# An antibody Fv against a dinitrogenase iron-molybdenum cofactor biosynthesis domain

This site posed a mixed chemical problem: exposed strands and loops set acidic and basic side chains beside backbone polar groups and nonpolar patches. A binder had to cover the greasy surfaces without stranding charges. The target was a dinitrogenase iron-molybdenum cofactor biosynthesis domain-containing protein from Actinomycetota. All structures and binding effects were model predictions, and experiments might disagree.

Target: MIIATPIDPEGRSAHSWGKAQWIGVADVRDGSVADWTVHEVRWDESHDAGTHGSHHARVVRFLKEQQIEAVVVDHVGDGMARTLHTMGIPTLQSSPGYAQASVLAALRGHHL

Starting Fv: VH: EVQLQQSGADLVKPGASVKLSCTASGFTFTNRSIHWVKQRPEQGLEWIGRIILKDGDTKYDPKFQGKATITTDTSSNTAYLQLSSLTSEDTAVYYCASKAPGGPGGLGYWGQGTSVTVSS VL: DIQMTQSPASLSASVGETVTITCRASGNIVMQLAWYQQKQGKSPQLLVYSASNLADGVPSRFSGSGSGTQYSLKINSLQPEDFGSYYCQHFANYPRTFGGGTKLEIK

H: and L: mark the binder's heavy and light chains, numbered sequentially; unprefixed residues belong to the target. Each mutant was built on the incumbent, the best design so far, and compared with it.

## The rim and the Asp35 strand

H:p.Phe29Ser/H:p.Pro104Phe/L:p.Val30Tyr/L:p.Asn53Thr scored far below the starting design. L:Val30 had rested against Pro9, Trp22 and Val38, while L:Asn53 and the H:Pro104 backbone had hydrogen-bonded to Tyr98 and Gln100, respectively. The mutant could not be placed reliably, so crowding by tyrosine was only one possible cause.

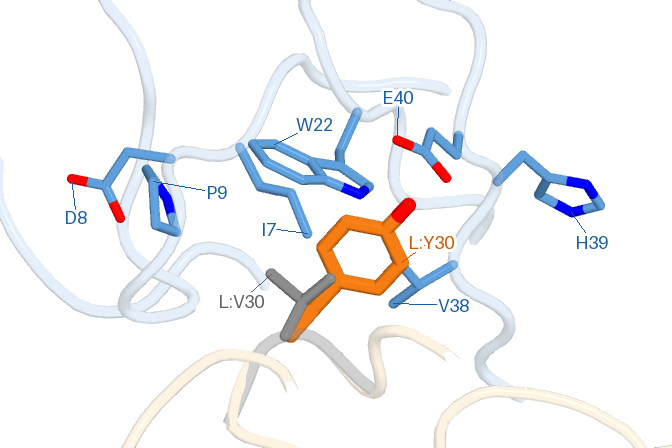
L:p.Val30Tyr overlaid on the earlier pose near Pro9, Trp22 and Val38, with old side chains gray, new ones orange and target residues blue. Dashes in these pictures mark polar contacts in a single prediction; the description keeps to bonds found in a majority of the models.

For H:p.Gly103Leu/L:p.Tyr94Leu, the predicted effect was negative. L:Tyr94 had lain across Asp35 and Thr37 and hydrogen-bonded to Asp35, which a leucine side chain cannot do. H:Gly103 had only grazed Gln100. The new binding geometry was uncertain.

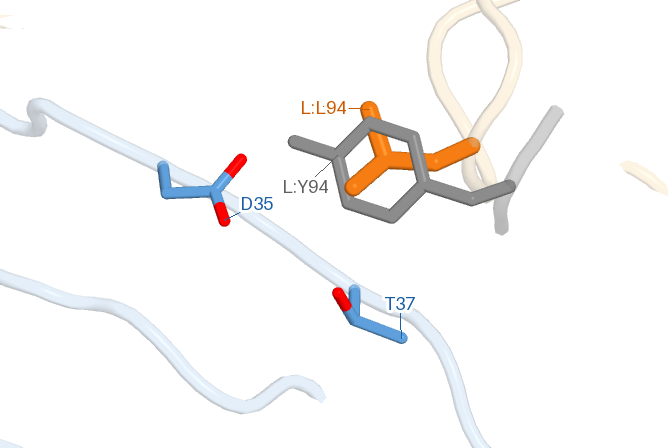
L:p.Tyr94Leu beside Asp35 and Thr37.

H:p.Phe29Tyr/H:p.Asn31Leu/H:p.Pro104His/L:p.Asn28Tyr was predicted to bind much more weakly, with no dependable pose. Apart from H:Pro104, these residues had hardly touched the target, so the old contacts explained little.

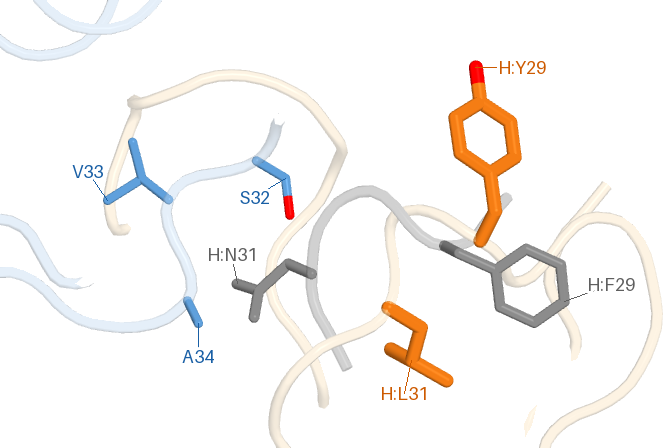
H:p.Asn31Leu and H:p.Phe29Tyr overlaid on the earlier pose near Ser32, Val33 and Ala34.

With H:p.Phe29Thr/H:p.Ser33Gly/L:p.Phe91Trp/L:p.Arg96Gly, the modelled interaction got far weaker. L:Arg96 had formed a salt bridge with Asp35 and a hydrogen bond to the Trp36 backbone. Glycine offers neither, a plausible reason why no clear complex emerged; the other positions had been marginal contacts.

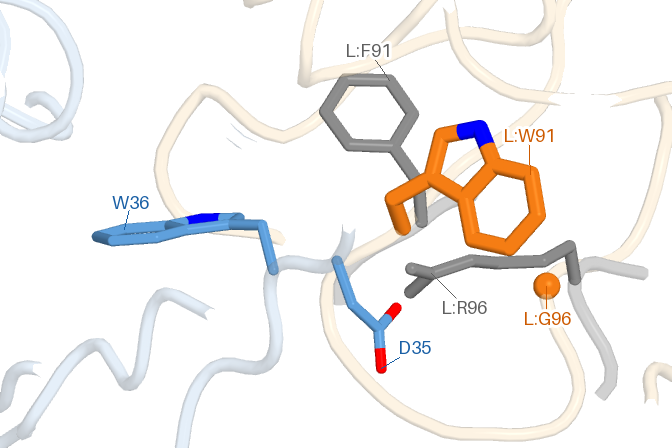
L:p.Arg96Gly and L:p.Phe91Trp near Asp35 and Trp36.

H:p.Arg50Asp/L:p.Tyr94Lys had a strongly negative predicted effect and left the pose unresolved. Both original residues had engaged Asp35, H:Arg50 through a salt bridge. The new aspartate may have repelled it, and lysine, despite its complementary charge, lacked the ring that had covered Thr37.

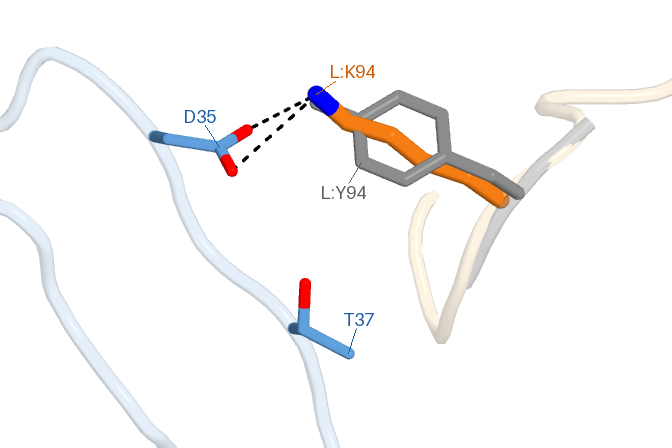
L:p.Tyr94Lys beside Asp35 and Thr37.

L:p.Ala92Leu/L:p.Tyr94Ala also fell far below the incumbent, without a trustworthy pose. L:Ala92 had paired backbone to backbone with Val38, a close approach that extra bulk might disturb. Alanine at L:94 removed both ring and hydroxyl.

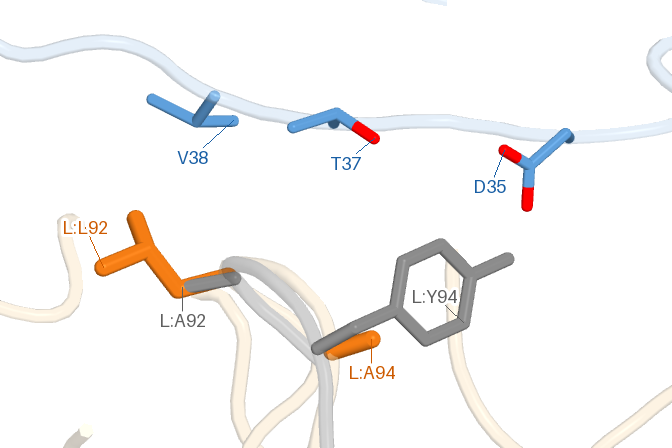
L:p.Ala92Leu and L:p.Tyr94Ala along Asp35, Thr37 and Val38.

Predicted binding was much weaker for H:p.Asn31Ile/H:p.Lys99Arg/L:p.Tyr94Leu/L:p.Arg96Gly. Both light-chain partners of Asp35 were removed, along with H:Lys99, which had hydrogen-bonded to Gln100 and the Val33 backbone. The model could not show whether arginine took over those bonds.

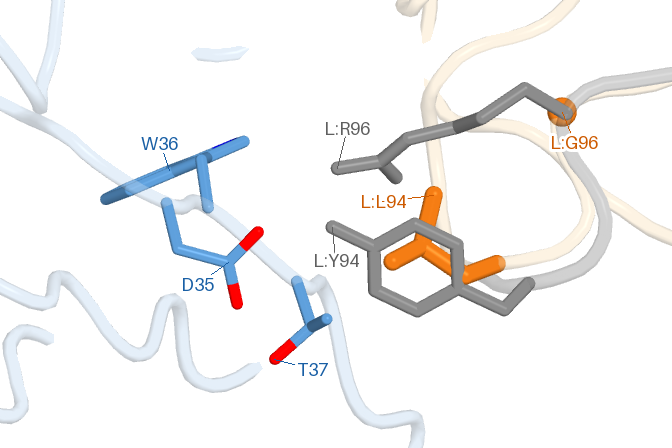
L:p.Tyr94Leu and L:p.Arg96Gly overlaid on the earlier pose at Asp35, Trp36 and Thr37.

## The Glu10 loop and the Arg29 flank

H:p.Arg50Val/H:p.Lys54Arg/H:p.Pro104Tyr/L:p.Met31Trp scored far below the incumbent. Valine could not keep the H:Arg50 bridge to Asp35, and large rings replaced the residues that had met Gln100 and Glu10. With the docking uncertain, lost charge and added bulk could not be told apart.

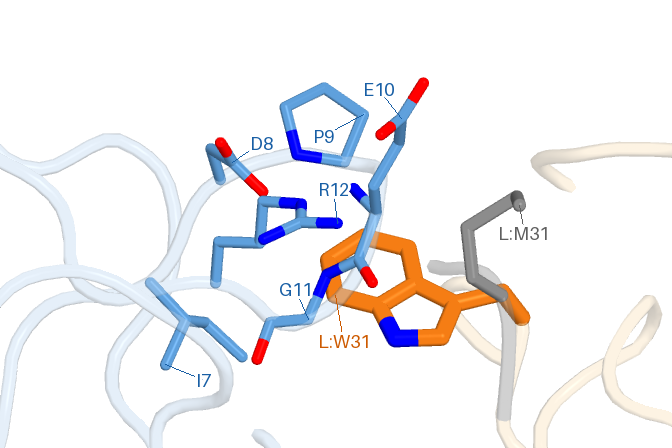
L:p.Met31Trp near Pro9, Glu10 and Gly11.

H:p.Asp55Trp/L:p.Asn28Asp greatly weakened the modelled interaction and gave no settled pose. H:Asp55 had been salt-bridged to Arg29, which neutral tryptophan could not reproduce. L:Asn28 had merely brushed Trp22, and its replacement brought negative charge toward an already acidic surface.

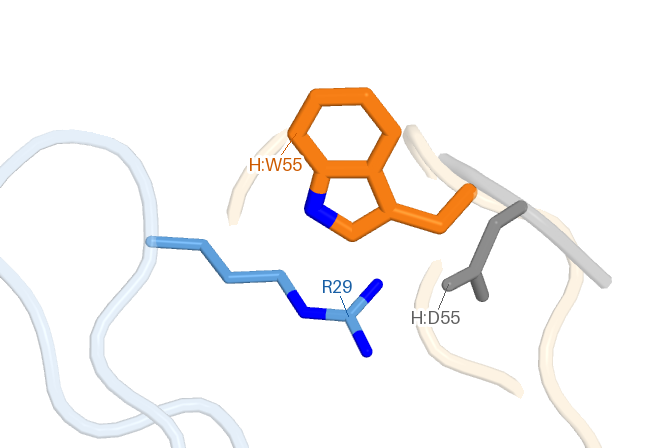
H:p.Asp55Trp beside Arg29.

H:p.Ile52Leu/L:p.Met31Asn was predicted to bind more tightly and became the incumbent. H:Leu52 kept isoleucine's contact with Arg29 and also reached Asp35, perhaps because it branches farther from the backbone. L:Asn31 still lay against Glu10, while L:Val30 traded Val38 for Ile7. Either substitution could have supplied the gain.

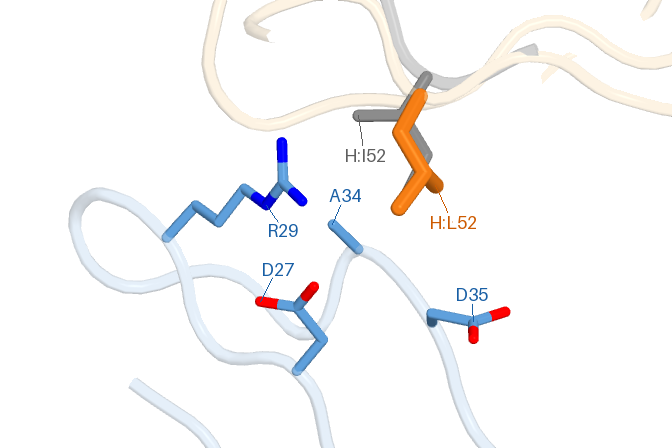
H:p.Ile52Leu among Asp27, Arg29, Ala34 and Asp35.

The predicted effect of H:p.Leu52Asn/H:p.Lys99Leu/H:p.Gly103Leu/L:p.Asn53Lys was negative. Short, polar H:Asn52 only skimmed Arg29, and H:Leu99, lacking an amine, lost the bond to the Val33 backbone. L:Lys53 still touched Tyr98 but without a hydrogen bond, and the H:Pro104 bond to Gln100 also vanished. These losses apparently outweighed the return of L:Val30 to Val38.

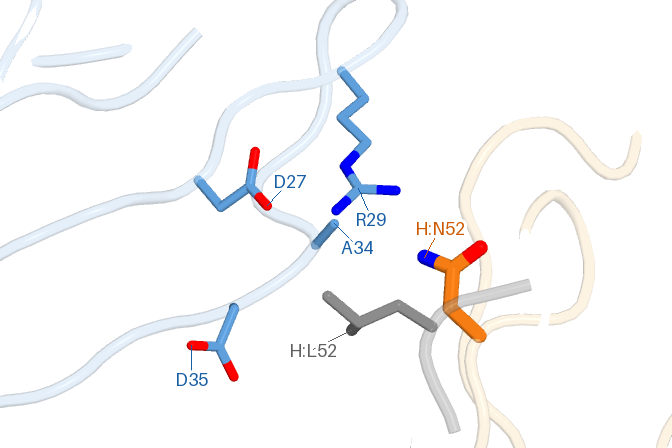
H:p.Leu52Asn near Asp27, Arg29, Ala34 and Asp35.

## The Trp22–Val38 patch and the Ala34 region

H:p.Lys99Gln/L:p.Asn28Leu/L:p.Ser50Trp/L:p.Ala92Trp scored far below the incumbent and could not be docked convincingly. L:Asn28, L:Ser50 and L:Ala92 had sat against Trp22, Tyr98 and Val38, respectively, possibly too closely for two new tryptophans. Glutamine also removed the H:Lys99 charge beside the Val33 backbone.

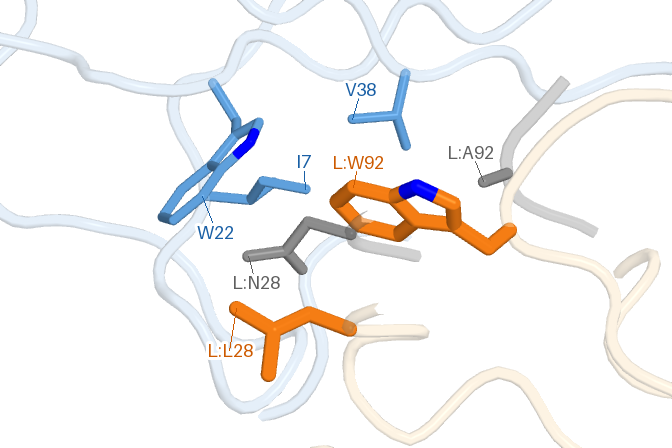
L:p.Ala92Trp and L:p.Asn28Leu near Ile7, Trp22 and Val38.

The modelled interaction became far weaker with H:p.Ser33Asp/H:p.Asp55Leu/L:p.Gln32Phe/L:p.Asn53Thr, and the pose was unclear. Phenylalanine could not supply the L:Gln32 hydrogen bond to Trp36, nor leucine the H:Asp55 bridge to Arg29. H:Asp33 also put an acid near the target's own.

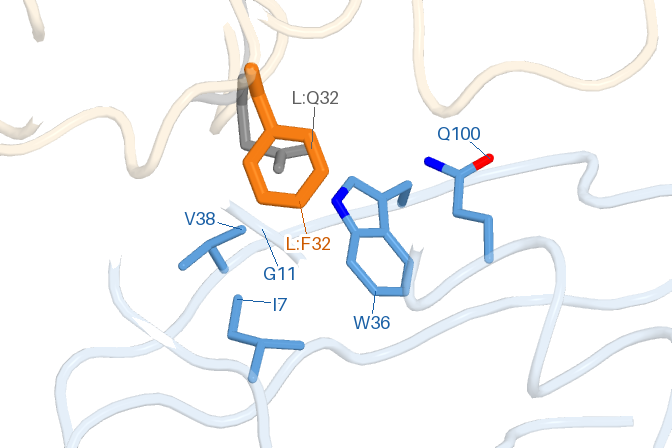
L:p.Gln32Phe near Trp36, Val38 and Gln100.

H:p.Thr30His/H:p.Ser33Trp was predicted to bind more weakly. H:Trp33 covered Ala34 and bonded to its backbone, where serine had scarcely reached, and salt bridges formed from H:Lys54 to Asp30 and H:Asp57 to Arg29. However, H:His30 made no lasting contact, H:Asn31 stopped packing against Arg29 and Asp30, and H:Leu52 left Asp35. The new contacts may have come at the expense of neighbouring fit.

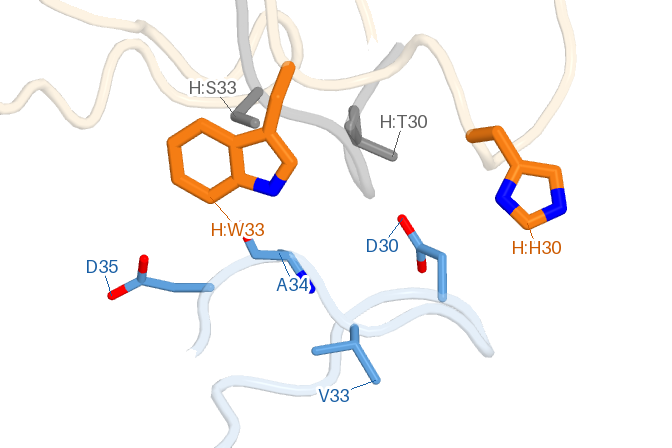
H:p.Ser33Trp and H:p.Thr30His near Asp30, Ala34 and Asp35.

L:p.Val30Phe/L:p.Tyr94Leu had a large negative predicted effect. L:Phe30 added Val38 and a backbone bond with Gly11 to valine's contacts, but L:Leu94 held neither Asp35 nor Thr37. L:Gln32 also lost Trp36 and Val38, suggesting a shifted light chain.

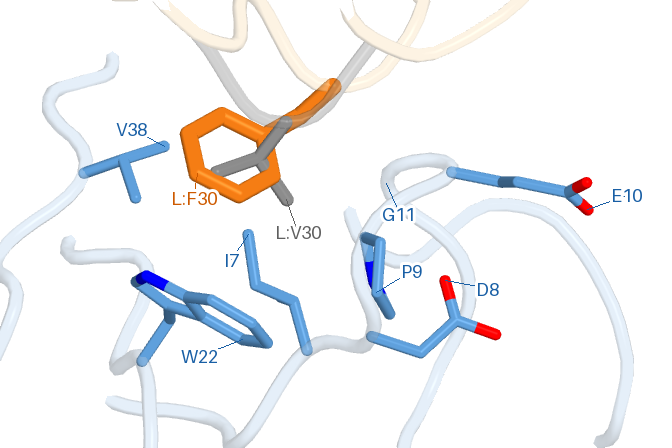
L:p.Val30Phe among Ile7, Pro9, Gly11, Trp22 and Val38.

H:p.Asn31Gly/H:p.Pro104Gly scored about level with the incumbent, which was retained. H:Asn31 had packed against Arg29, Asp30 and Ser32 and bonded to the Asp30 backbone, while H:Pro104 had bonded to Gln100. The glycines made only glancing contact, so those interactions appeared dispensable.

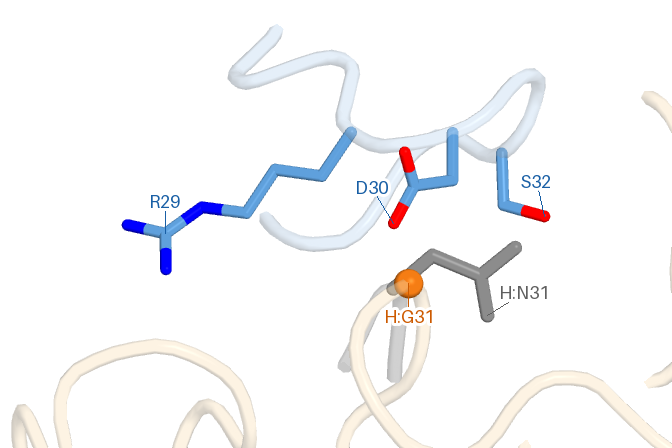
H:p.Asn31Gly beside Arg29, Asp30 and Ser32.

With H:p.Ser33Tyr/H:p.Leu52Met, the modelled interaction got stronger, and both substitutions were carried forward. H:Tyr33 lay over Ala34 and Asp35 and hydrogen-bonded to Asp27, which serine had not reached. H:Met52 kept Arg29 but gave up Asp35, and H:Asn31 bonded to Arg29 and Asp30. The gain came despite losing the H:Arg50 salt bridge and the L:Asn53 hydrogen bond. Flexible methionine may have made room for the ring, though neither change was tested alone.

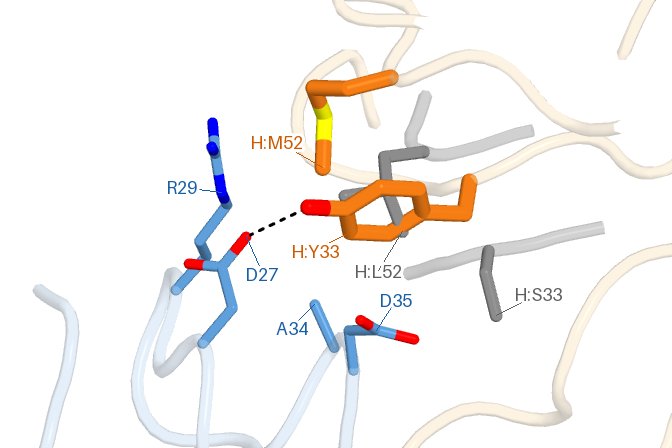
H:p.Leu52Met and H:p.Ser33Tyr among Asp27, Arg29, Ala34 and Asp35.

H:p.Pro104Thr/L:p.Val30Ile/L:p.Phe91Tyr/L:p.Arg96Lys scored above that incumbent and replaced it. L:Ile30, one carbon larger than valine, added Ile7 while keeping Pro9, Trp22 and Val38. L:Tyr91 settled against Trp36, which phenylalanine had only grazed, and L:Lys96 preserved arginine's bonds to Asp35 and the Trp36 backbone. H:Thr104 stayed marginal, but H:Lys99 regained Gln100 and packed against Val33 and Ala34. The benefit plausibly came from snugger packing with the polar bonds intact.

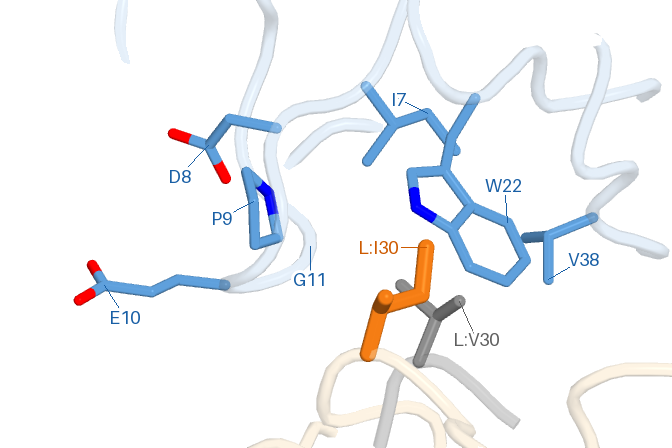
L:p.Val30Ile among Ile7, Pro9, Trp22 and Val38.

## The whole interface

This last mutant was the best overall, scoring far above the start with a confidently modelled interface. It carried H:p.Ser33Tyr/H:p.Ile52Met/H:p.Pro104Thr/L:p.Val30Ile/L:p.Met31Asn/L:p.Phe91Tyr/L:p.Arg96Lys.

Final Fv: VH: EVQLQQSGADLVKPGASVKLSCTASGFTFTNRYIHWVKQRPEQGLEWIGRIMLKDGDTKYDPKFQGKATITTDTSSNTAYLQLSSLTSEDTAVYYCASKAPGGTGGLGYWGQGTSVTVSS VL: DIQMTQSPASLSASVGETVTITCRASGNIINQLAWYQQKQGKSPQLLVYSASNLADGVPSRFSGSGSGTQYSLKINSLQPEDFGSYYCQHYANYPKTFGGGTKLEIK

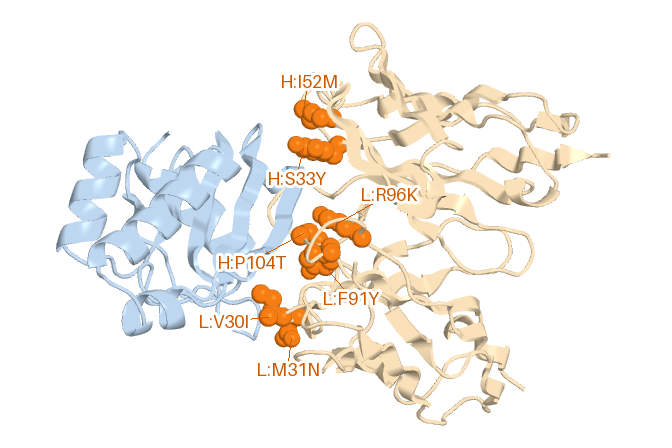
The final complex, with the target pale blue, the binder pale orange and side chains differing from the start as orange spheres.

The predictions favored a binder that followed the Ser32–Val38 strand with polar bonds and close packing. Around Asp35, that meant tyrosine at L:94, arginine or lysine at L:96, and tyrosine at H:33 reaching Asp27. H:Lys99 and H:Gly102 held the Val33 backbone, L:Gln32 and L:Tyr91 met Trp36, and small L:Ala92 paired with Val38. On the flanks, the favored side chains were medium-sized and nonpolar, at H:52 against Arg29 and at L:30 against Ile7, Pro9, Trp22 and Val38, with asparagine at L:31 bonding to the Glu10 backbone.

Because substitutions always came in groups, the cautions were inferences. The predictions argued against replacing L:Tyr94, stripping the charge from L:96 or H:99, adding acids near Asp35, enlarging L:92, and placing aromatic rings at L:30 or H:104.